Minibinder variants against a Cytophagales GIN domain protein

The target was a putative auto-transporter adhesin head GIN domain-containing protein from Cytophagales.

Target sequence: MKRLLIFTFIFCLVSFWTKAQTSTKTLPSFDKVIVSPLIRLVLVAGEQENARLEYENVSPDKVNCYVEGHTLRIFLDDAKITVKQRTYENGYRTRKEPIYDKSVKVTAYVTYRQLSELEIRGEEEATCQSDITSDVFKLRVYGQANVTLSSLKTGRLVASIYGENRITIQSGQATEQKYRVYGESEINAENLIGEDVSTSLYGDSKLRLYASNRIGVTAFGESDVKYAGGGHLDKGLVIGDVTIRKTKPE

Starting binder sequence: MKERMFEIVELMLEEVPKRIYKKSKKLLYKMVNELVSSASPDVEKDYAMNVFLKLMDKLYEEVQKIKKQ

This is the structural model for those sequences.
Amino acid sequence: MKRLLIFTFIFCLVSFWTKAQTSTKTLPSFDKVIVSPLIRLVLVAGEQENARLEYENVSPDKVNCYVEGHTLRIFLDDAKITVKQRTYENGYRTRKEPIYDKSVKVTAYVTYRQLSELEIRGEEEATCQSDITSDVFKLRVYGQANVTLSSLKTGRLVASIYGENRITIQSGQATEQKYRVYGESEINAENLIGEDVSTSLYGDSKLRLYASNRIGVTAFGESDVKYAGGGHLDKGLVIGDVTIRKTKPE
Amino acid sequence: MKERMFEIVELMLEEVPKRIYKKSKKLLYKMVNELVSSASPDVEKDYAMNVFLKLMDKLYEEVQKIKKQ
Repeated sequence: MKRLLIFTFIFCLVSFWTKAQTSTKTLPSFDKVIVSPLIRLVLVAGEQENARLEYENVSPDKVNCYVEGHTLRIFLDDAKITVKQRTYENGYRTRKEPIYDKSVKVTAYVTYRQLSELEIRGEEEATCQSDITSDVFKLRVYGQANVTLSSLKTGRLVASIYGENRITIQSGQATEQKYRVYGESEINAENLIGEDVSTSLYGDSKLRLYASNRIGVTAFGESDVKYAGGGHLDKGLVIGDVTIRKTKPE
Repeated sequence: MKERMFEIVELMLEEVPKRIYKKSKKLLYKMVNELVSSASPDVEKDYAMNVFLKLMDKLYEEVQKIKKQ
């Protein structure tokens, strides 16, 4: 009794103090999601596509959330690709500053039925807490994002990763996998069971992979690739101090 | 935009040692083609160029290390 009353009282105080600005909307069918800078994303599978948005230090009026074709887009005004900047001049110098400061954050809780493509733009977290099942799954990440997929079950994964990101795929299978990595990203897909894996690595990235049949590596820079699964290494064009190691499969 | 990327690649290739020139040319042209083709259409023009320029700076440093070997 006393514990329940205390919990209820604390919950009410937190809700009042935060002035939780949320909105929920039912969405048309989609199978692609694109989130833009300053948007944190939580994906969960369910029976009805919807989005619940939580707003921090930004008016809800600035947030766009809609389905166009089969693509869900979530973005702030003037920040669909990158955060636009104001230009300041004082006769001698030009300075540019982002139109949204770092305290601006939107959290989107998105329920999907089917998901075949995810694109993340920015420096935020994106987490999928449910199974993703598709014939082909495409992942695009731009910036310095932290992406975690709980379970991916697909015939073919195509990942294109730009910048300084951290990508984790915690479980599942993807028979064919293709990674194109530009920059200094870290990818952990060692628990994503695969047969044929290929990588094109430009810069200094770190990959942990699983390939039971073949792993291909094309690289320029100082990337580090570790793989399990016993696959045959098919070394392509490699320039620089690139490390490719088979981990203990036994 | 892709043409401008290739122009910058050619400038970098002037710094590449003879022993890795042929590989470097193949890799850098492949990189530009894949970087542009794999980007989303609305991201291509502005973001792809910025990523490319940062990457070329890093790869230039790699070439300088290789020269010292």

All structures and binding outcomes here were predicted by computer, not measured.

The first round made the mutation L28P in helix 2 of the binder, where leucine rested against target F220. Calculations indicated that it strongly disfavored complex formation, so the starting design remained the baseline. Proline still touched F220, but the binder backbone at L35 and A39 lost hydrogen bonds to target Y162. Proline cannot donate a helical hydrogen bond and may have distorted the helix.

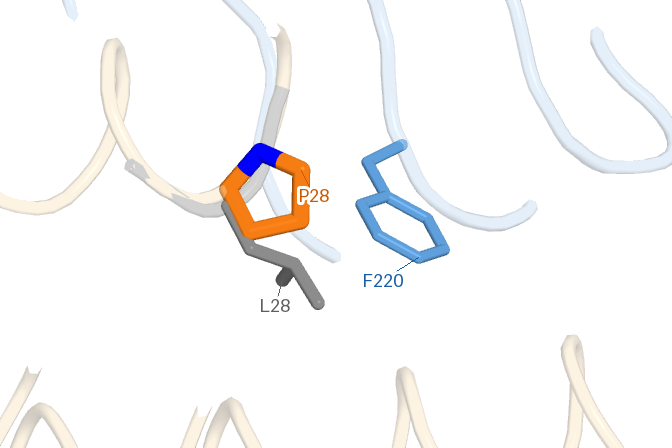
L28P beside target F220, with the old side chain gray, the new one orange and target residues blue. The close-ups each come from a single predicted structure, whose polar contacts are dashed; only those that persist from model to model count as bonds in the text.

Round 2 combined S24A, S38G and L55P. In helix 2, S24 grazed target F220 and I239, while S38 met target R140, Y162 and R180; L55 in helix 3 lay against target Y182 and Y202. Predicted binding was essentially unaffected, and the baseline stayed. G38 kept only its backbone bond to R140, and P55 only the contact with Y182. New contacts elsewhere may have offset these losses.

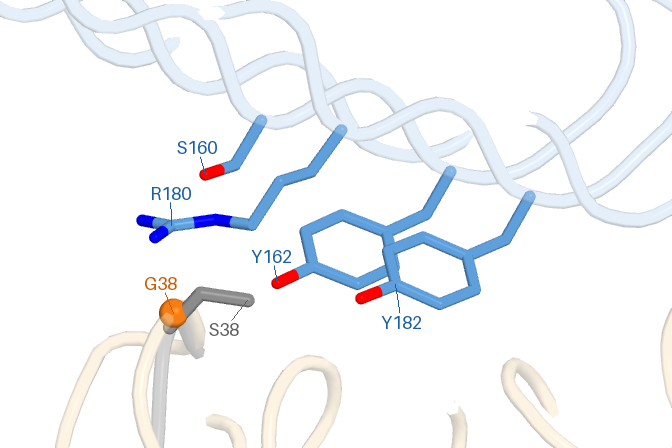
S38G with target S160, Y162, R180 and Y182.

Round 3 tried A39L, L55K and E62R. The loop backbone at A39 bonded to target Y162, L55 touched target Y182 and Y202, and E62 in helix 3 lay along target F220, G221, G240 and the like-charged E222. Modelled binding deteriorated sharply versus the baseline. K55 formed a salt bridge with target E184, and R62 with target D204 and E222, but binder positions 35 and 39 lost backbone bonds to Y162. The added charge pairs apparently could not compensate, though no single mutation could be blamed.

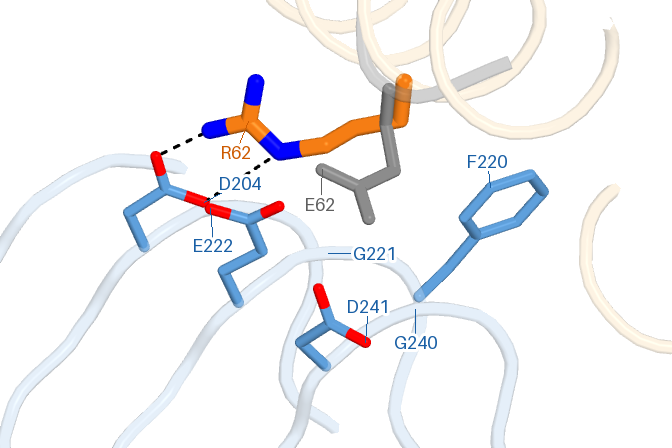
E62R with target D204, F220, G221 and E222.

Round 4 introduced E34K in helix 2, where glutamate only brushed target Y182, S200 and Y202. Predicted binding improved, and E34K entered the baseline. Lysine lay against target R180 despite their shared positive charge, which hardly explained the gain. A small shift in the binder's seating may have helped, since its Y47 gained packing and a hydrogen bond with target Y162.

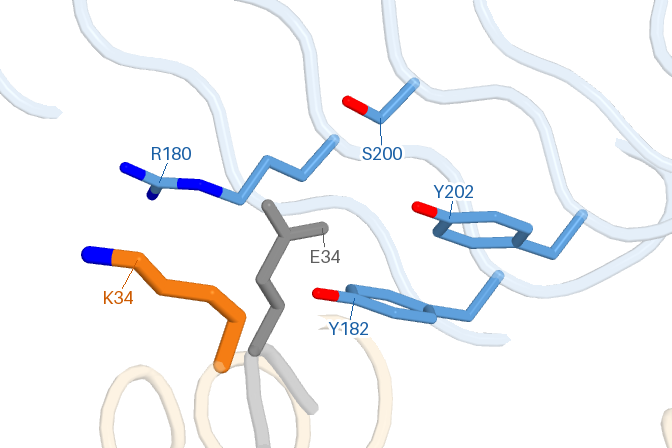
E34K with target R180, Y182, S200 and Y202.

Round 5 made L59F in helix 3, where leucine touched target F220 and I239. The computed outlook for binding was positive, and F59 was carried forward. Phenylalanine kept the same partners, and its larger ring probably covered this hydrophobic patch more fully. Binder K23 and K26 also gained contacts along the target loop from L237 to I239.

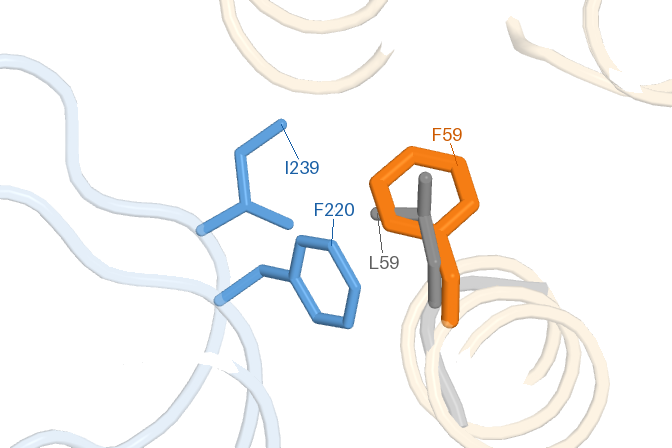
L59F with target F220 and I239.

Round 6 tested N50R, at a helix 3 position without a persistent target contact. Calculations indicated that it was neutral toward complex formation, and it was not kept. Arginine only skimmed target I81, probably too lightly to matter.

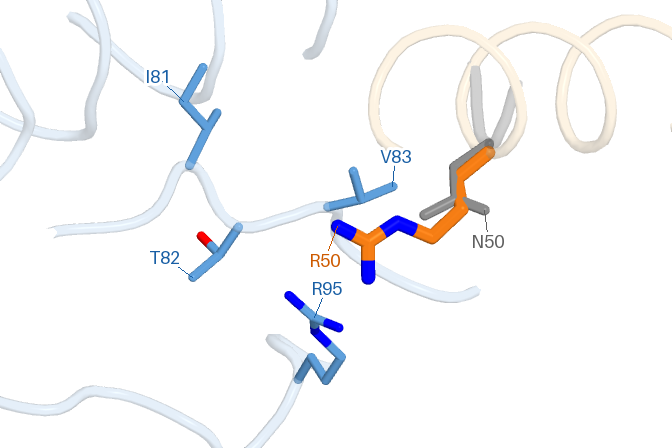
N50R with target I81, T82, V83 and R95.

Round 7 made K58G in helix 3, where lysine lay against target G221 and formed a salt bridge with target D204. The mutation weakened predicted binding. Glycine made no lasting contact, so the likely cost was the lost charge pair and packing, perhaps compounded by a more flexible helix.

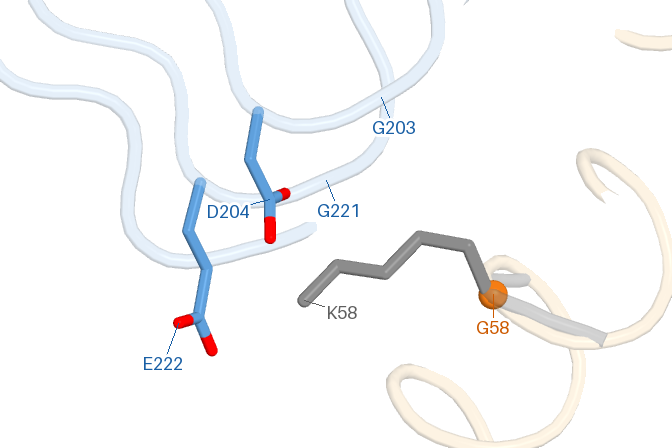
K58G with target D204, G221 and E222.

Round 8 reversed a charge in helix 2 with K23E. Lysine had touched target L237 and I239 and hydrogen-bonded to the backbone of target V238. Modelled binding held steady versus the baseline, which was retained. Glutamate kept only the L237 contact, suggesting that the others contributed little.

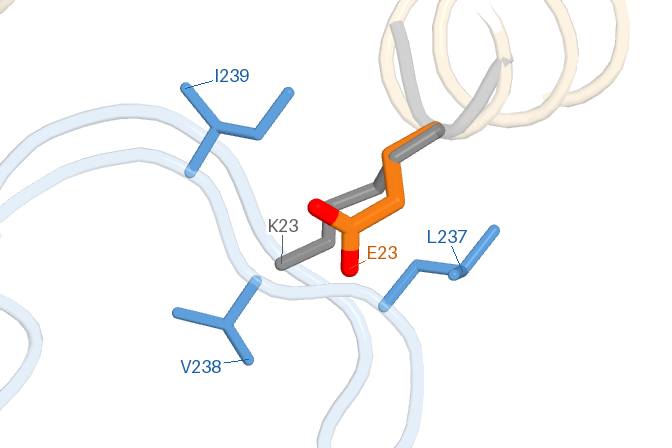
K23E with target L237, V238 and I239.

Round 9 tried L27M in helix 2, where leucine nestled against target L237 and I239. Predicted binding worsened greatly. Methionine additionally reached target Y202, T218 and F220, while binder K23 and K26 lost contacts with the target's L237 to I239 loop. The longer side chain may have displaced this end of the helix.

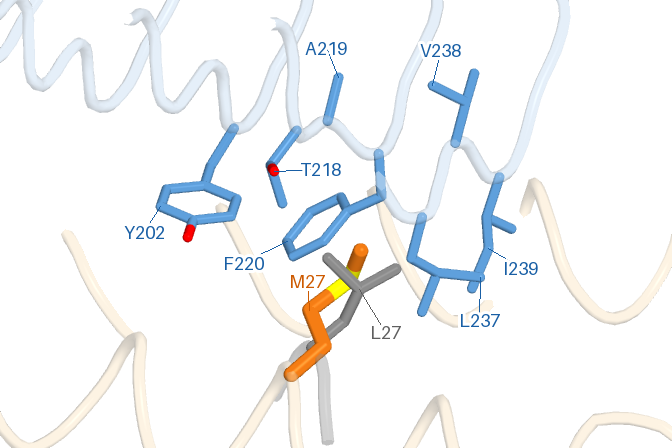
L27M with target Y202, T218, F220, L237 and I239.

Round 10 made L28F, again replacing the leucine beside target F220. The computed binding outlook was strongly negative. Phenylalanine still met F220, but binder M31 lost its contact with that ring, and K34 its backbone bond to target Y182. Together with L28P, this suggested that the site depended on leucine's shape and fit within the helix.

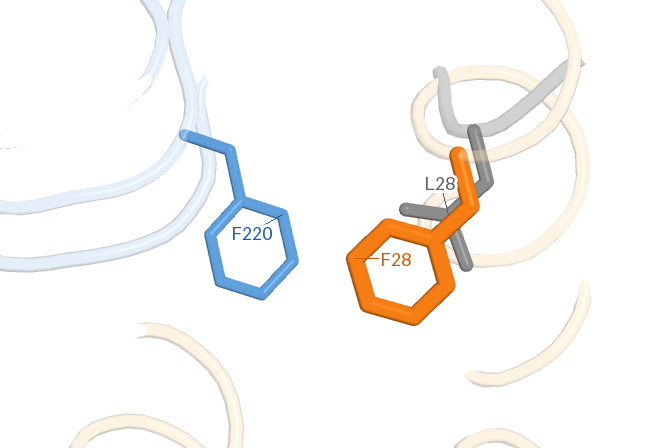
L28F beside target F220.

Round 11 tested K34R. Lysine had rested on target R180, with its backbone bonded to target Y182. Calculations indicated no real change in complex formation, so K34 stayed. Arginine preserved the backbone bond and remained near R180 without packing against it, suggesting that this packing mattered little.

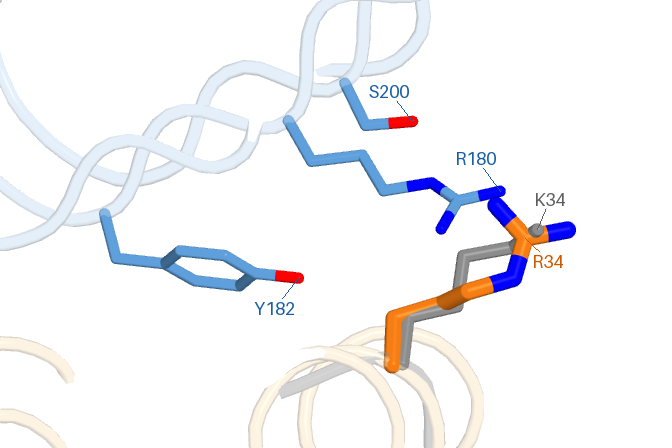
K34R with target R180, Y182 and S200.

Round 12 introduced L27Y at the leucine touching target L237 and I239. The mutation greatly weakened predicted binding. Tyrosine reached target Y202 and T218 and bonded to the backbone of target A219, but left I239. As with methionine, binder K23 and K26 lost contacts with the target loop, so the added reach probably came at the expense of fit.

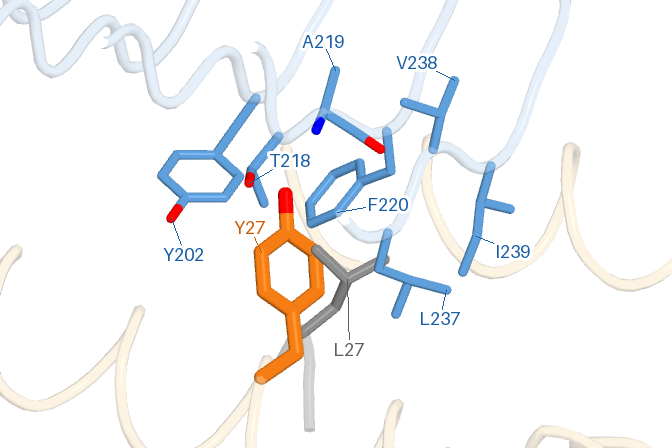
L27Y with target Y202, T218, A219, L237 and I239.

Round 13 combined K34E, V43I and E62I. K34 sat against target R180, the loop residue V43 against target Y142, and E62 against target G221, E222 and G240. Modelled binding improved over the baseline, and all three were carried forward. The restored E34 hydrogen-bonded to target S200 and Y202, I43 added contact with target R121, and I62 covered target F220, G221 and G240. Relief of like-charge repulsion at positions 34 and 62, along with extra packing, could explain the gain. The contributions were not separated, however, and lysine had earlier outperformed glutamate at 34 as a single mutation.

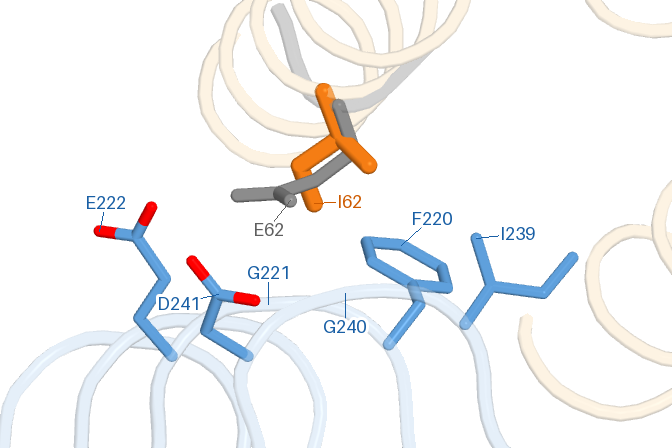
E62I with target F220, G221, E222 and G240.

Round 14 tried L35F, S38D and I43V. L35 in helix 2 met target Y162 and Y182 through packing and backbone bonds, S38 bonded to target R140, R180 and Y182, and I43 touched target R121 and Y142. Predicted binding held, and the baseline was unchanged. F35 preserved leucine's contacts, D38 formed a salt bridge with R180, and V43 lost R121. Binder E44 and Y47 also lost contacts with target T82, so gains and losses may have cancelled.

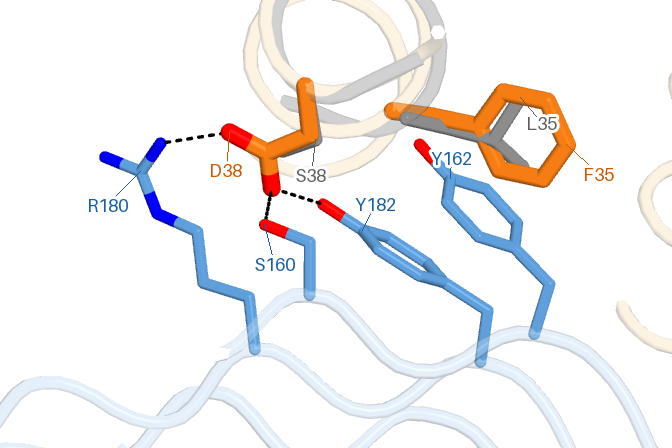
S38D and L35F with target S160, Y162, R180 and Y182.

Round 15 brought together L27F, L35V and S38N. L27 now touched target A219, F220, L237 and I239, while L35 lay on target Y162 and Y182, and S38 bonded to target R140, R180 and Y182. The computed outlook for binding was much poorer. F27 spread onto target Y202, T218 and V238, while V35 and N38 both lost hydrogen bonds to Y182. Earlier results made the bulkier residue at 27 a plausible cause, though it was not isolated here.

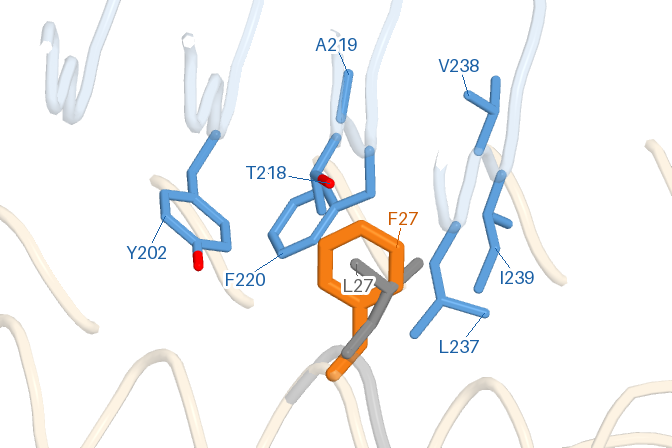
L27F with target Y202, T218, F220, L237 and I239.

Round 16 made S38I alone, replacing the serine whose hydroxyl bonded to target R180 and Y182. Calculations indicated that it disfavored complex formation. Isoleucine kept the backbone bond to target R140 but could only rest against R180 and Y182, and binder E34 and L35 also lost hydrogen bonds. A branched, nonpolar side chain probably crowded this polar site.

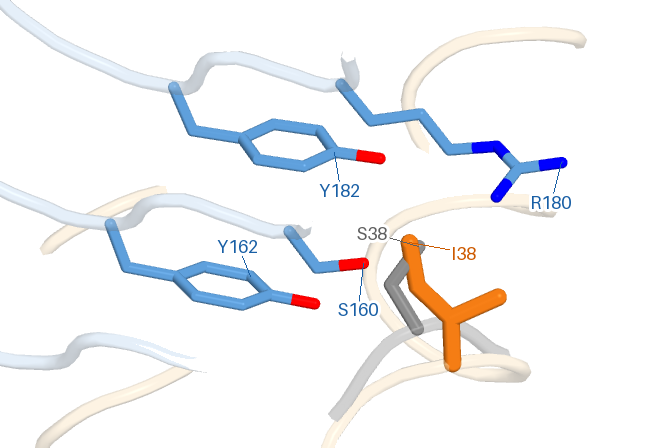
S38I with target S160, Y162, R180 and Y182.

Round 17 combined M31Y, L35H and Y47I. M31 in helix 2 touched target Y202 and F220, and L35 met target Y162 and Y182. Y47 in helix 3 lay among target I81, T82, Y142 and Y162, bonding to the target backbone at G143 and Y162. The mutations severely weakened predicted binding. Y31 traded F220 for Y182, H35 lost its backbone bonds, and I47 retained only Y142. Losing tyrosine's reach and hydroxyl at 47 was a likely cost, although any of the three could have contributed.

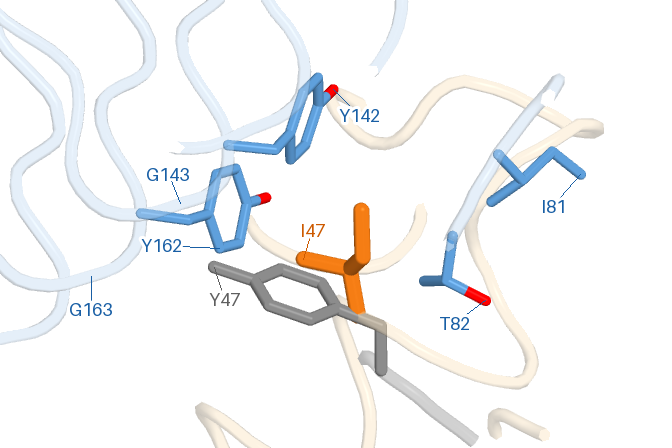
Y47I with target I81, T82, Y142, G143 and Y162.

Round 18 tested K23I, S40Y and E44W. K23 contacted target L237 to I239; in the binder's loop, S40 hydrogen-bonded to target E119 and Y142, and E44 touched target K80 and bonded to target I81 and T82. Modelled binding fell far below the baseline. I23 kept its packing but lost the bond to target V238, Y40 exchanged serine's bonds for one to target K32, and W44 found no stable contact. Because K23E had been tolerated, the large aromatics in the loop seemed the likelier cause.

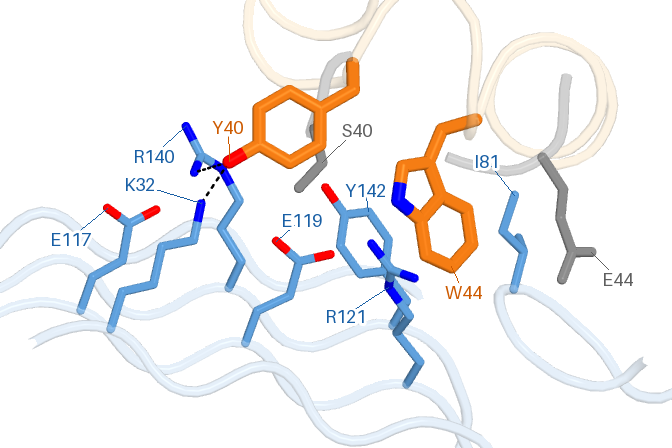
S40Y and E44W with target K32, I81, E119 and Y142.

The best design was the baseline from round 13, which differed from the start by V43I, L59F and E62I and was predicted to bind far better, with a confidently modelled interface.

Final binder sequence: MKERMFEIVELMLEEVPKRIYKKSKKLLYKMVNELVSSASPDIEKDYAMNVFLKLMDKFYEIVQKIKKQ

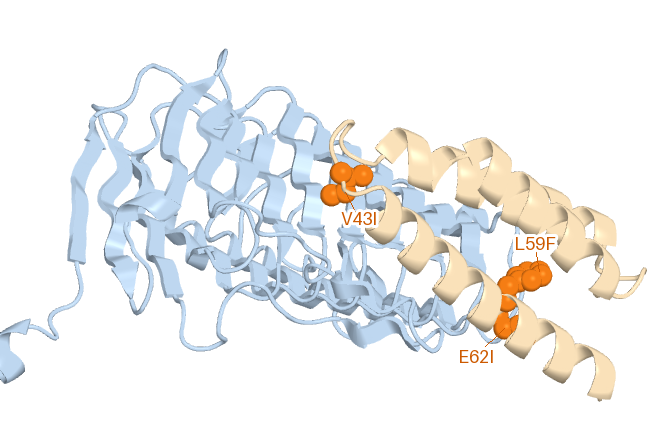
The final complex, with the target pale blue, the binder pale orange and the side chains changed by V43I, L59F and E62I as orange spheres.

Overall, the predictions favored closely fitted hydrophobic side chains around target F220, L237 and I239: leucine at binder positions 27 and 28 and phenylalanine at 59, accompanied in the best design by M31 and I62. Binder L35, I43, Y47 and L55 covered the target's row of tyrosines, Y142, Y162, Y182 and Y202, though these positions were changed only in combinations.

Around that packing, the predictions favored a small or polar residue at binder position 38, lysine at 58 facing target D204 and, less certainly, the hydrogen bonding of binder S40, E44 and Y47. Binder positions 23 and 50 tolerated a change of charge, while the preference at 34 may have depended on the other mutations present. The changes to avoid were longer or aromatic side chains at 27, proline or phenylalanine at 28, isoleucine at 38, glycine at 58 and probably large aromatics at 40 and 44. Extra contacts at a mutated residue often failed to improve predicted binding when its neighbors lost their own.